# Editing a nanobody against an AraC/XylS-type protein

The target was an HTH araC/xylS-type domain-containing protein from Actinomycetes.

Target sequence: MCHPAWGRALAAAQRLSDLARLRRVRDRIDREYARPLDVEALARGAGMSAGHLGRRFGLAYGRSPYAYLTARRVQRATVLLHRGDLSVAEVRRAVGCPSPGVFTARFTELVGMPPDAYRRRAAAGPWGRDLARDGRGAG

Starting nanobody, numbered sequentially along its chain: QLQLVESGGGLVQAGGSMRLSCAASGSFIVIAMGWHRQAPGKQRELVAAILGDSTYYDDSVKGRFTISRDNTKNTVYLQMNSLKVEDTAVYYCARLVLGGRLRTYWGQGTQVTVSS

Predicted complex (target, then binder):
């Protein structure tokens, strides 16, 4: 490694390859969040150990693969609750969360209110009247 | 942080058309994407939104406005046809985002002026 430009070029190429592998893991989670997902199999498919995948995925996307999966399930749950034609239990099952207690806890953590409260609020529309009229900016 | 970059807007004659675009950066989990508008002396109001596979339109724009998305560009569009003078407003793109609580990210706004 005698020339700094070669070292920088090699590092950039390795970073691009890593990002492509991480993107494929993210895309699979985005497709299959409602099914059981095996983080060990995701890591093998990316050519990484589970620990390495967790660390690199966290740096790229701000969450571990499991936390990302949970956020995607909760995001889909909010969409289904807005439709209003499914109970909270039906929504939980549709997004692949077997435990009511865990579902409620993760939903509340990420959304800021429990699923049944969100369902009642969602009846007022996609943004609800209060969120559209907060008037004092994002916060 | 989520950043929203709006484009489009300007002056158009009544009956004309215009397309607004809003590109986003970041890896945030988004509940809803859409457009709000604020006419002079009025409160900001929701115009159109995408929620999952569903769309919402305010009654005043149904049949004239179409919201769409391009997920590969992380961009949301508002196609505005048959524009009326009462559509004159500042249009803001917005995304409702998951976090420790629901949070809306706003663009800086773009002026749409419809002349008779």
């Amino acid at each position: 490694m005698c020339h700094p430009a070669w070292g920088r070029a090699l590092a950039a190429a390795q970073r691009l390859s890593d990002l492509a592998r991480l993107r494929r893991v993210r895309d699979r989670i985005d497709r299959e969040y409602a099914r059981p997902l095996d983080v060990e199999a995701l890591a093998r498919g990316a050519g990484m150990s589970a620990g390495h995948l967790g660390r690199r995925f966290g740096l790229a996307y701000g969450r571990s693969p499991y936390a990302y999966l949970t956020a995607r399930r909760v995001q889909r749950a909010t969409v289904l609750l807005h439709r209003g034609d499914l109970s909270v239990a039906e929504v939980r099952r549709a997004v692949g969360c077997p435990s009511p207690g865990v579902f409620t806890a993760r939903f509340t953590e990420l959304v800021g209110m429990p699923p049944d409260a969100y369902r009642r609020r969602a009846a007022a529309g996609p943004w609800g009247r209060d969120l559209a009229r907060d008037g004092r900016g994002a916060g | 942080q989520l950043q929203l970059v709006e484009s489009g807007g300007g002056l158009v004659q009544a009956g004309g058309s215009m397309r607004l675009s809003c590109a986003a950066s970041g890896s945030f989990i988004v509940i809803a994407m859409g457009w709000h508008r604020q006419a002079p002396g009025k409160q900001r109001e929701l115009v159109a939104a995408i929620l999952g596979d569903s769309t919402y339109y305010d009654d005043s724009v149904k049949g004239r406005f179409t919201i769409s998305r391009d997920n590969t560009k992380n961009t949301v569009y508002l196609q505005m046809n048959s524009l009326k003078v009462e559509d004159t407003a500042v249009y803001y793109c917005a995304r409702l985002v998951l976090g420790g609580r629901l949070r809306t990210y706003w663009g800086q706004g773009t002026q749409v002026t419809v002349s008779s």

All structures and binding outcomes described here were computed, and none was measured in an experiment.

## CDR3 and the neighboring loops

The first candidate put isoleucine in place of Thr104, a binder CDR3 residue that lay against the target's Trp127 and hydrogen-bonded to it. Predicted binding was weaker, and the starting design remained the current lead. Ile104 could not be placed reliably, but the loss of threonine's hydrogen-bonding hydroxyl was a plausible cause.

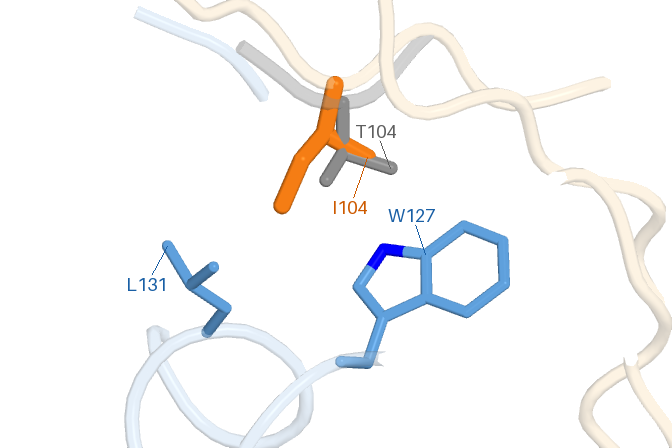
Isoleucine (new, orange) in place of Thr104 (old, gray), overlaid on the earlier pose beside target Trp127 and Leu131 (blue). Each close-up shows one of several predicted models, with close polar atoms joined by dashes; the discussion ignores those that don't recur across predictions.

Tyrosine in place of Gly52 came together with glutamate in place of Leu102. Gly52, in CDR2, had only grazed target Val79, while Leu102, in CDR3, had touched target Val111, Tyr118 and Leu131 and shared a backbone hydrogen bond with Val111. The pair underperformed in silico. Its binding geometry was uncertain; either a charge among nonpolar neighbors or bulk at the glycine could have been responsible.

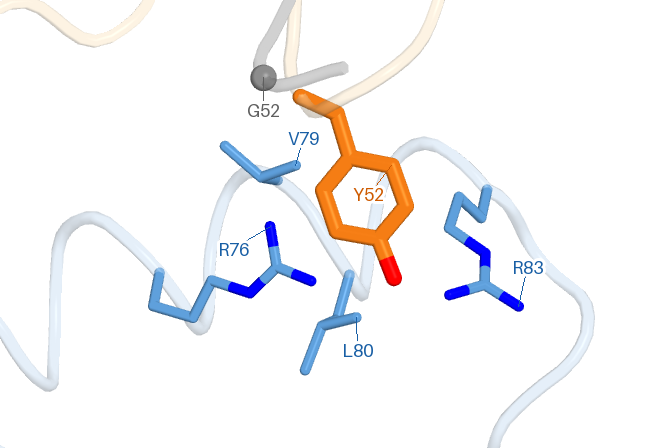
Tyrosine in place of Gly52, overlaid on the earlier pose near target Arg76, Val79 and Arg83.

Phenylalanine in place of Ala94 enlarged a CDR3 side chain that rested on target Trp127. The calculation disfavored this edit. No dependable arrangement emerged, though a ring may have been too large for the space that a methyl group had filled.

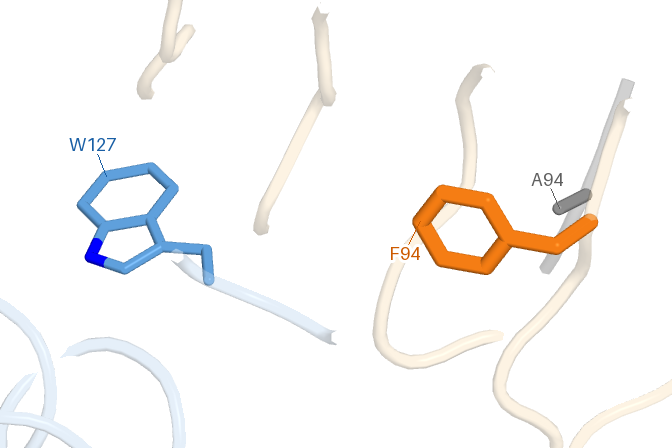
Phenylalanine in place of Ala94, with target Trp127.

Another candidate carried alanine in place of Gly52, at the fringe of target Val79, and arginine in place of Gly99, whose backbone hydrogen-bonded to that of target Leu110. The combination was computed to be unfavorable. The complex was too uncertain to interpret, but glycine permits backbone shapes that other residues resist, so either edit might have strained its loop.

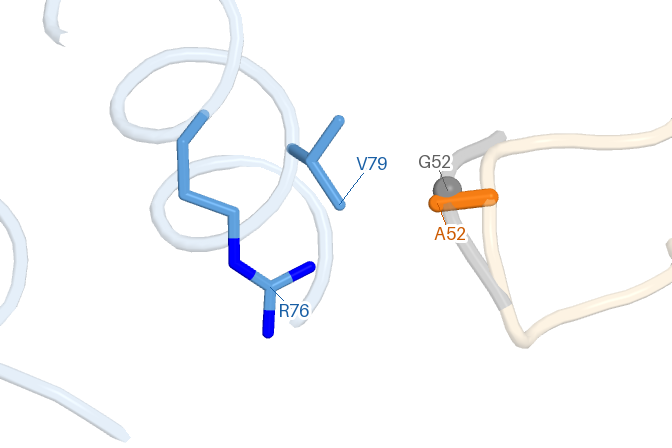
Alanine in place of Gly52, near target Arg76 and Val79.

Proline in place of Gly52, again beside target Val79, was paired with serine in place of Arg101, which had brushed target Leu110, Val111 and Gly112. Predicted binding was weaker than for the current lead, and the new contacts could not be established. Tyrosine, alanine and proline had now all accompanied a decline, suggesting a preference for glycine at position 52, although none was tested alone.

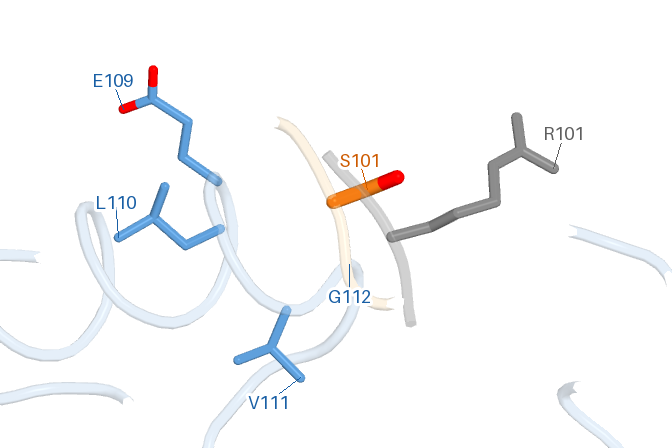
Serine in place of Arg101, near target Leu110, Val111 and Gly112.

Tyrosine went in place of both Leu96 and Thr104 in CDR3. Leu96 had leaned on target Trp127 and Leu131, and Thr104 had hydrogen-bonded to that same tryptophan. This candidate underperformed in silico. It gave no trustworthy geometry, but two added rings may have crowded the space around Trp127.

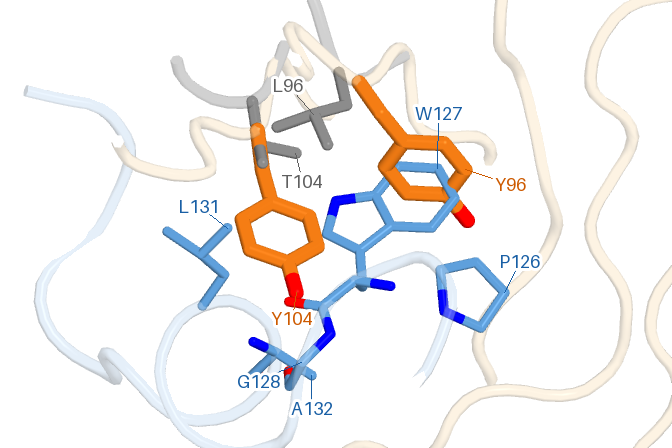
Tyrosines in place of Leu96 and Thr104, overlaid on the earlier pose around target Trp127 and Leu131.

Glutamine in place of Ile31, a CDR1 contact with target Thr78, was combined with tyrosine in place of Leu102, the contact with target Val111, Tyr118 and Leu131. The pair was disfavored by the calculation, leaving the starting design as the current lead. With the docking unresolved, the cost could not be assigned. Both edits replaced aliphatic side chains with more polar ones, which may have fitted less well.

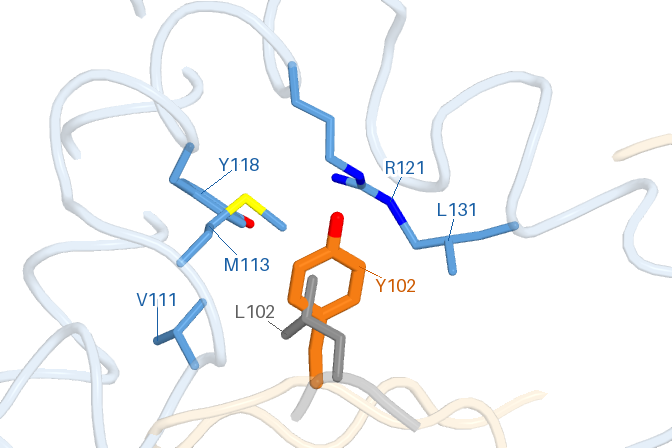
Tyrosine in place of Leu102, overlaid on the earlier pose among target Val111, Tyr118 and Leu131.

## CDR1, CDR2 and the target's arginines

The next candidate had glutamate in place of Ala32, which touched target Trp127 from CDR1, and isoleucine in place of Leu51, which touched target His82 from CDR2. Predicted binding was far stronger, and both edits were carried forward in the current lead.

The nanobody settled into a shifted position. Glu32 formed a salt bridge with target Arg121, hydrogen-bonded to target His82, Tyr118 and the Trp127 backbone, and lay against Pro126 and Trp127. Ile51 met target Val79, His82 and Pro126, while binder Leu102 gained contact with target Arg121. The carboxylate probably reached polar partners unavailable to alanine, and isoleucine may have fitted its patch better, but this candidate could not separate their contributions.

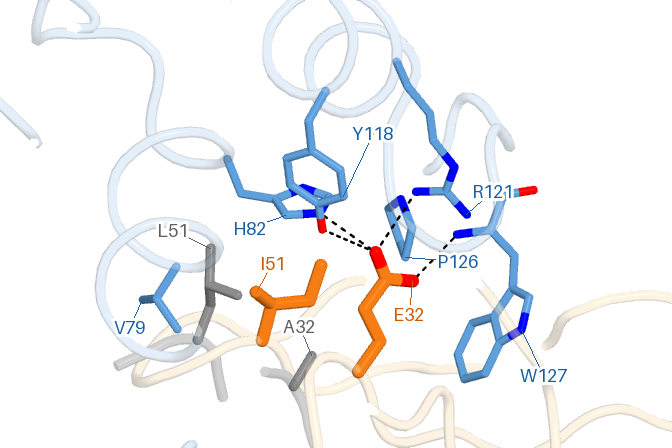
Glutamate in place of Ala32 and isoleucine in place of Leu51, with target Val79, His82, Tyr118, Arg121, Pro126 and Trp127.

Phenylalanine was then put in place of Ile29, a CDR1 residue lying on the target's helical residues Tyr68, Ala71 and Gln75. This candidate outperformed the current lead in silico and replaced it. Phe29 kept those contacts and added target Arg63 and Arg72, while binder Leu98 picked up target Val111. A hydrophobic side chain with somewhat more reach seemed to cover this helix face better.

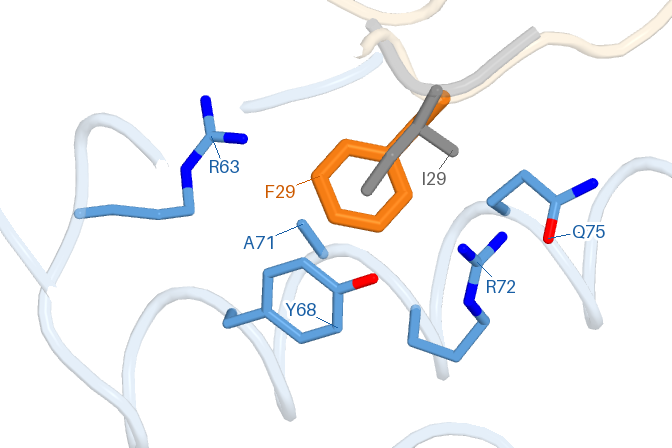
Phenylalanine in place of Ile29, with target Arg63, Tyr68, Ala71, Arg72 and Gln75.

Aspartate in place of Ser54 came with arginine in place of Leu96. Ser54, in CDR2, had touched and hydrogen-bonded to target Arg133, and Leu96 had rested on target Trp127. The pair was computed to be favorable, and both edits joined the current lead.

Asp54 made a salt bridge with target Arg83 and stayed against Arg133. Arg96 kept the Trp127 contact, though it sat near the like charge of target Arg121. Binder Glu32 lost its bond to His82 and its contact with Pro126, and by this stage its links to Tyr118 and Arg121 were also absent. Binder Thr55 gave up a hydrogen bond to the backbone of target Asp134. The new salt bridge may have outweighed these costs, but neither edit was tested alone.

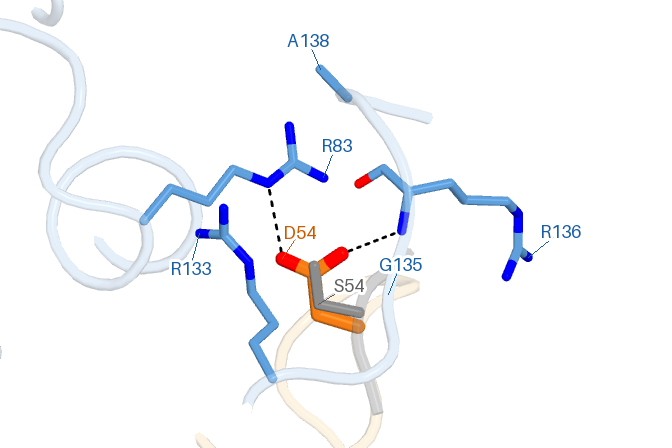
Aspartate in place of Ser54, near target Arg83 and Arg133.

## Trp127 and the target's C-terminal loop

Serine in place of Glu32 and valine in place of Thr104 altered two binder residues that both touched and hydrogen-bonded to target Trp127. The calculation disfavored the result. The nanobody moved, Ser32 only skimmed target Pro126 and Trp127, and Val104 touched the tryptophan without bonding to it. Binder Leu46 also lost target Arg129 and Leu131. The missing hydrogen bonds were a likely cause, in keeping with the earlier isoleucine at position 104.

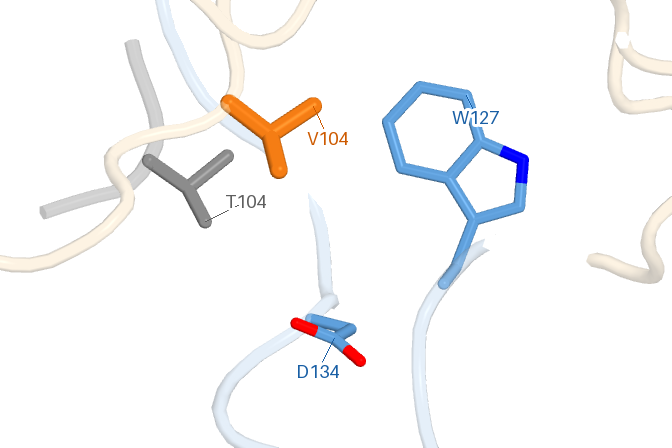
Valine in place of Thr104, with target Trp127 and Asp134.

Alanine in place of Asp53 removed a CDR2 charge that lay just within reach of target Gly135 and Arg136. Predicted binding weakened. Ala53 rested on Arg136 and binder Tyr56 gained a hydrogen bond to target Arg133, but in CDR3, Gly99 lost its bond to target Leu110 and Leu102 lost target Met113 and Arg121. The local contacts did not explain the outcome, although aspartate may have offered longer-range attraction to this arginine-rich loop.

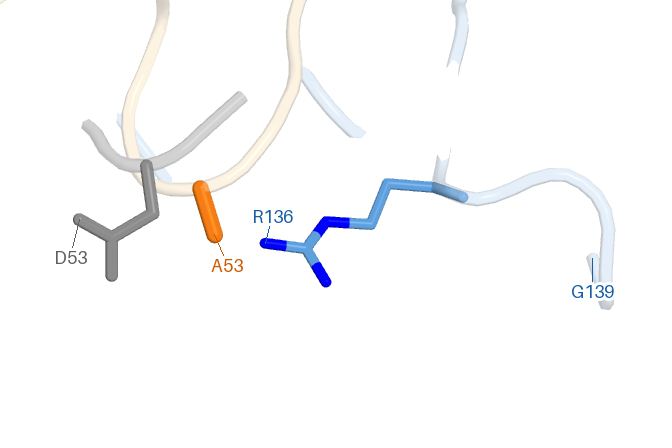
Alanine in place of Asp53, near target Arg136 and Gly139.

## The surfaces under CDR1 and CDR3

Leucine in place of Phe29 was tried with isoleucine in place of Leu98. Phe29 had covered target Arg63 and the helix face from Tyr68 to Gln75, and Leu98 had touched target Ala71, Val74, Gln75 and Leu110. Predicted binding was essentially unchanged, so the current lead was kept. Leu29 lost Arg63 and Ile98 lost Ala71, while binder Leu102 regained a backbone hydrogen bond with target Val111. These similar hydrophobic residues appeared to be tolerated together, though opposing effects could have canceled.

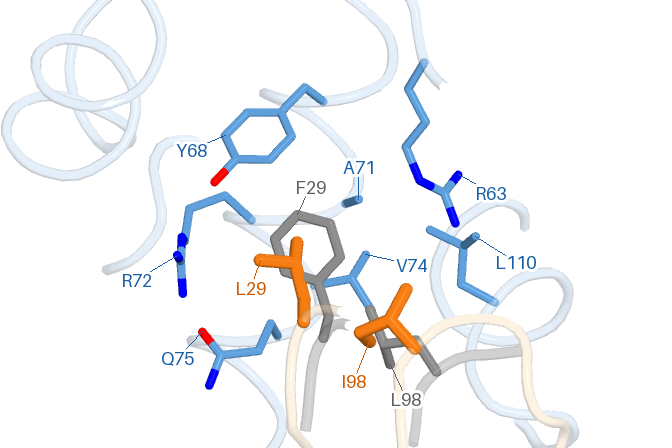
Leucine in place of Phe29 and isoleucine in place of Leu98, with target Arg63, Tyr68, Ala71, Gln75 and Leu110.

Tryptophan in place of Phe29, on that same helix face, was paired with asparagine in place of Val30, whose backbone hydrogen-bonded to target Gln75. This candidate underperformed in silico by a wide margin. Trp29 kept the helix contacts but missed target Arg63, and Asn30 retained the backbone bond. CDR3 rearranged its contacts, with Gly99 bonding to target Arg63 instead of Leu110. Since Leu29 had also missed Arg63, that loss was an unlikely explanation; the bulky indole or the polar asparagine may have disturbed the loops.

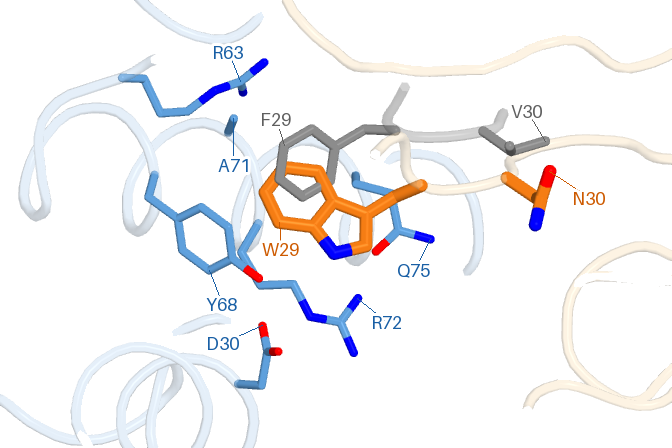
Tryptophan in place of Phe29 and asparagine in place of Val30, with target Arg63, Tyr68, Arg72 and Gln75.

Glycine in place of Glu32 removed the side chain that lay against target Trp127 and hydrogen-bonded to its backbone. The edit was computed to be strongly unfavorable. Gly32 scarcely reached the tryptophan, the nanobody shifted, and binder Leu46 and Ala49 lost contacts along the target's loop. This single edit suggested that Glu32 helped hold the complex in register, as the serine candidate had hinted, although glycine's flexibility may have added to the cost.

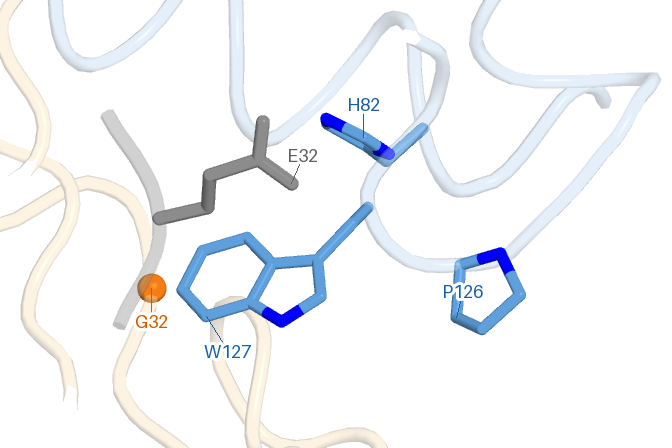
Glycine in place of Glu32, with target His82, Pro126 and Trp127.

Isoleucine in place of Leu98 was combined with valine in place of Leu102. Leu98 had touched target Ala71, Val74, Gln75 and Leu110, and Leu102 had spanned target Val111, Met113, Tyr118 and Arg121. The calculation disfavored the pair. Ile98 again lost Ala71, and Val102 reached only Val111, although binder Arg96 was no longer close to target Arg121. Because Ile98 had appeared in a neutral candidate, the shorter valine was the likelier cause.

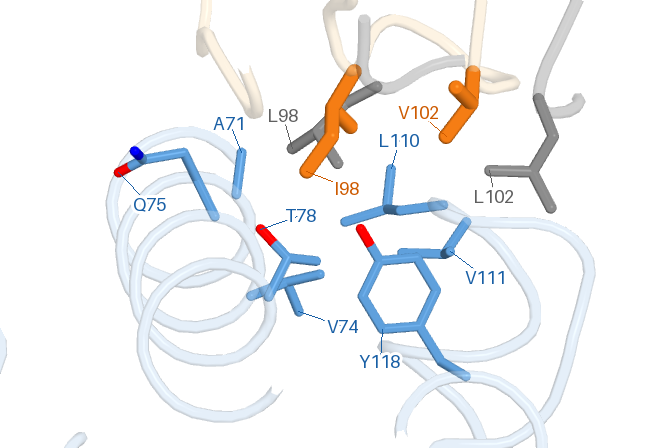
Isoleucine in place of Leu98 and valine in place of Leu102, with target Ala71, Val74, Leu110, Val111 and Tyr118.

## The whole interface

The best design overall carried Phe29, Glu32, Ile51, Asp54 and Arg96. Its predicted binding was far stronger than that of the starting nanobody, and its interface was modelled with confidence.

Final sequence: QLQLVESGGGLVQAGGSMRLSCAASGSFFVIEMGWHRQAPGKQRELVAAIIGDDTYYDDSVKGRFTISRDNTKNTVYLQMNSLKVEDTAVYYCARRVLGGRLRTYWGQGTQVTVSS

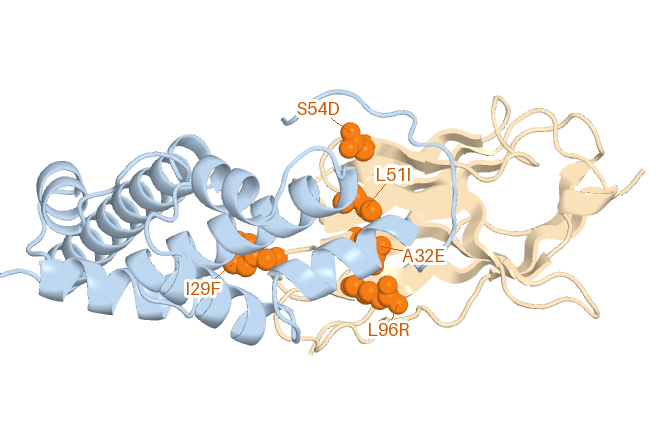
The final complex, with the target pale blue, the binder pale orange and side chains that differ from the start as orange spheres.

The predictions favored a binder that surrounded target Trp127, with hydrogen bonds from Glu32 and Thr104, a small residue at position 94, and further contact from His36, Leu46 and Arg96. Along the target's helices they favored hydrophobic binder side chains: phenylalanine or possibly leucine at 29, isoleucine at 31 and 51, and leucine at 98 and 102. Acidic residues at binder positions 53 and 54 appeared to suit the nearby target arginines, although Asp54, like Ile51 and Arg96, was supported only as part of a pair.

The calculations disfavored removing the side chain of Glu32, the charge of Asp53 or the hydroxyl of Thr104, and putting a ring at position 94. Less certainly, because the edits came in pairs, they also argued against replacing Gly52, Gly99 or Leu102, and against combining tryptophan at 29 with asparagine at 30.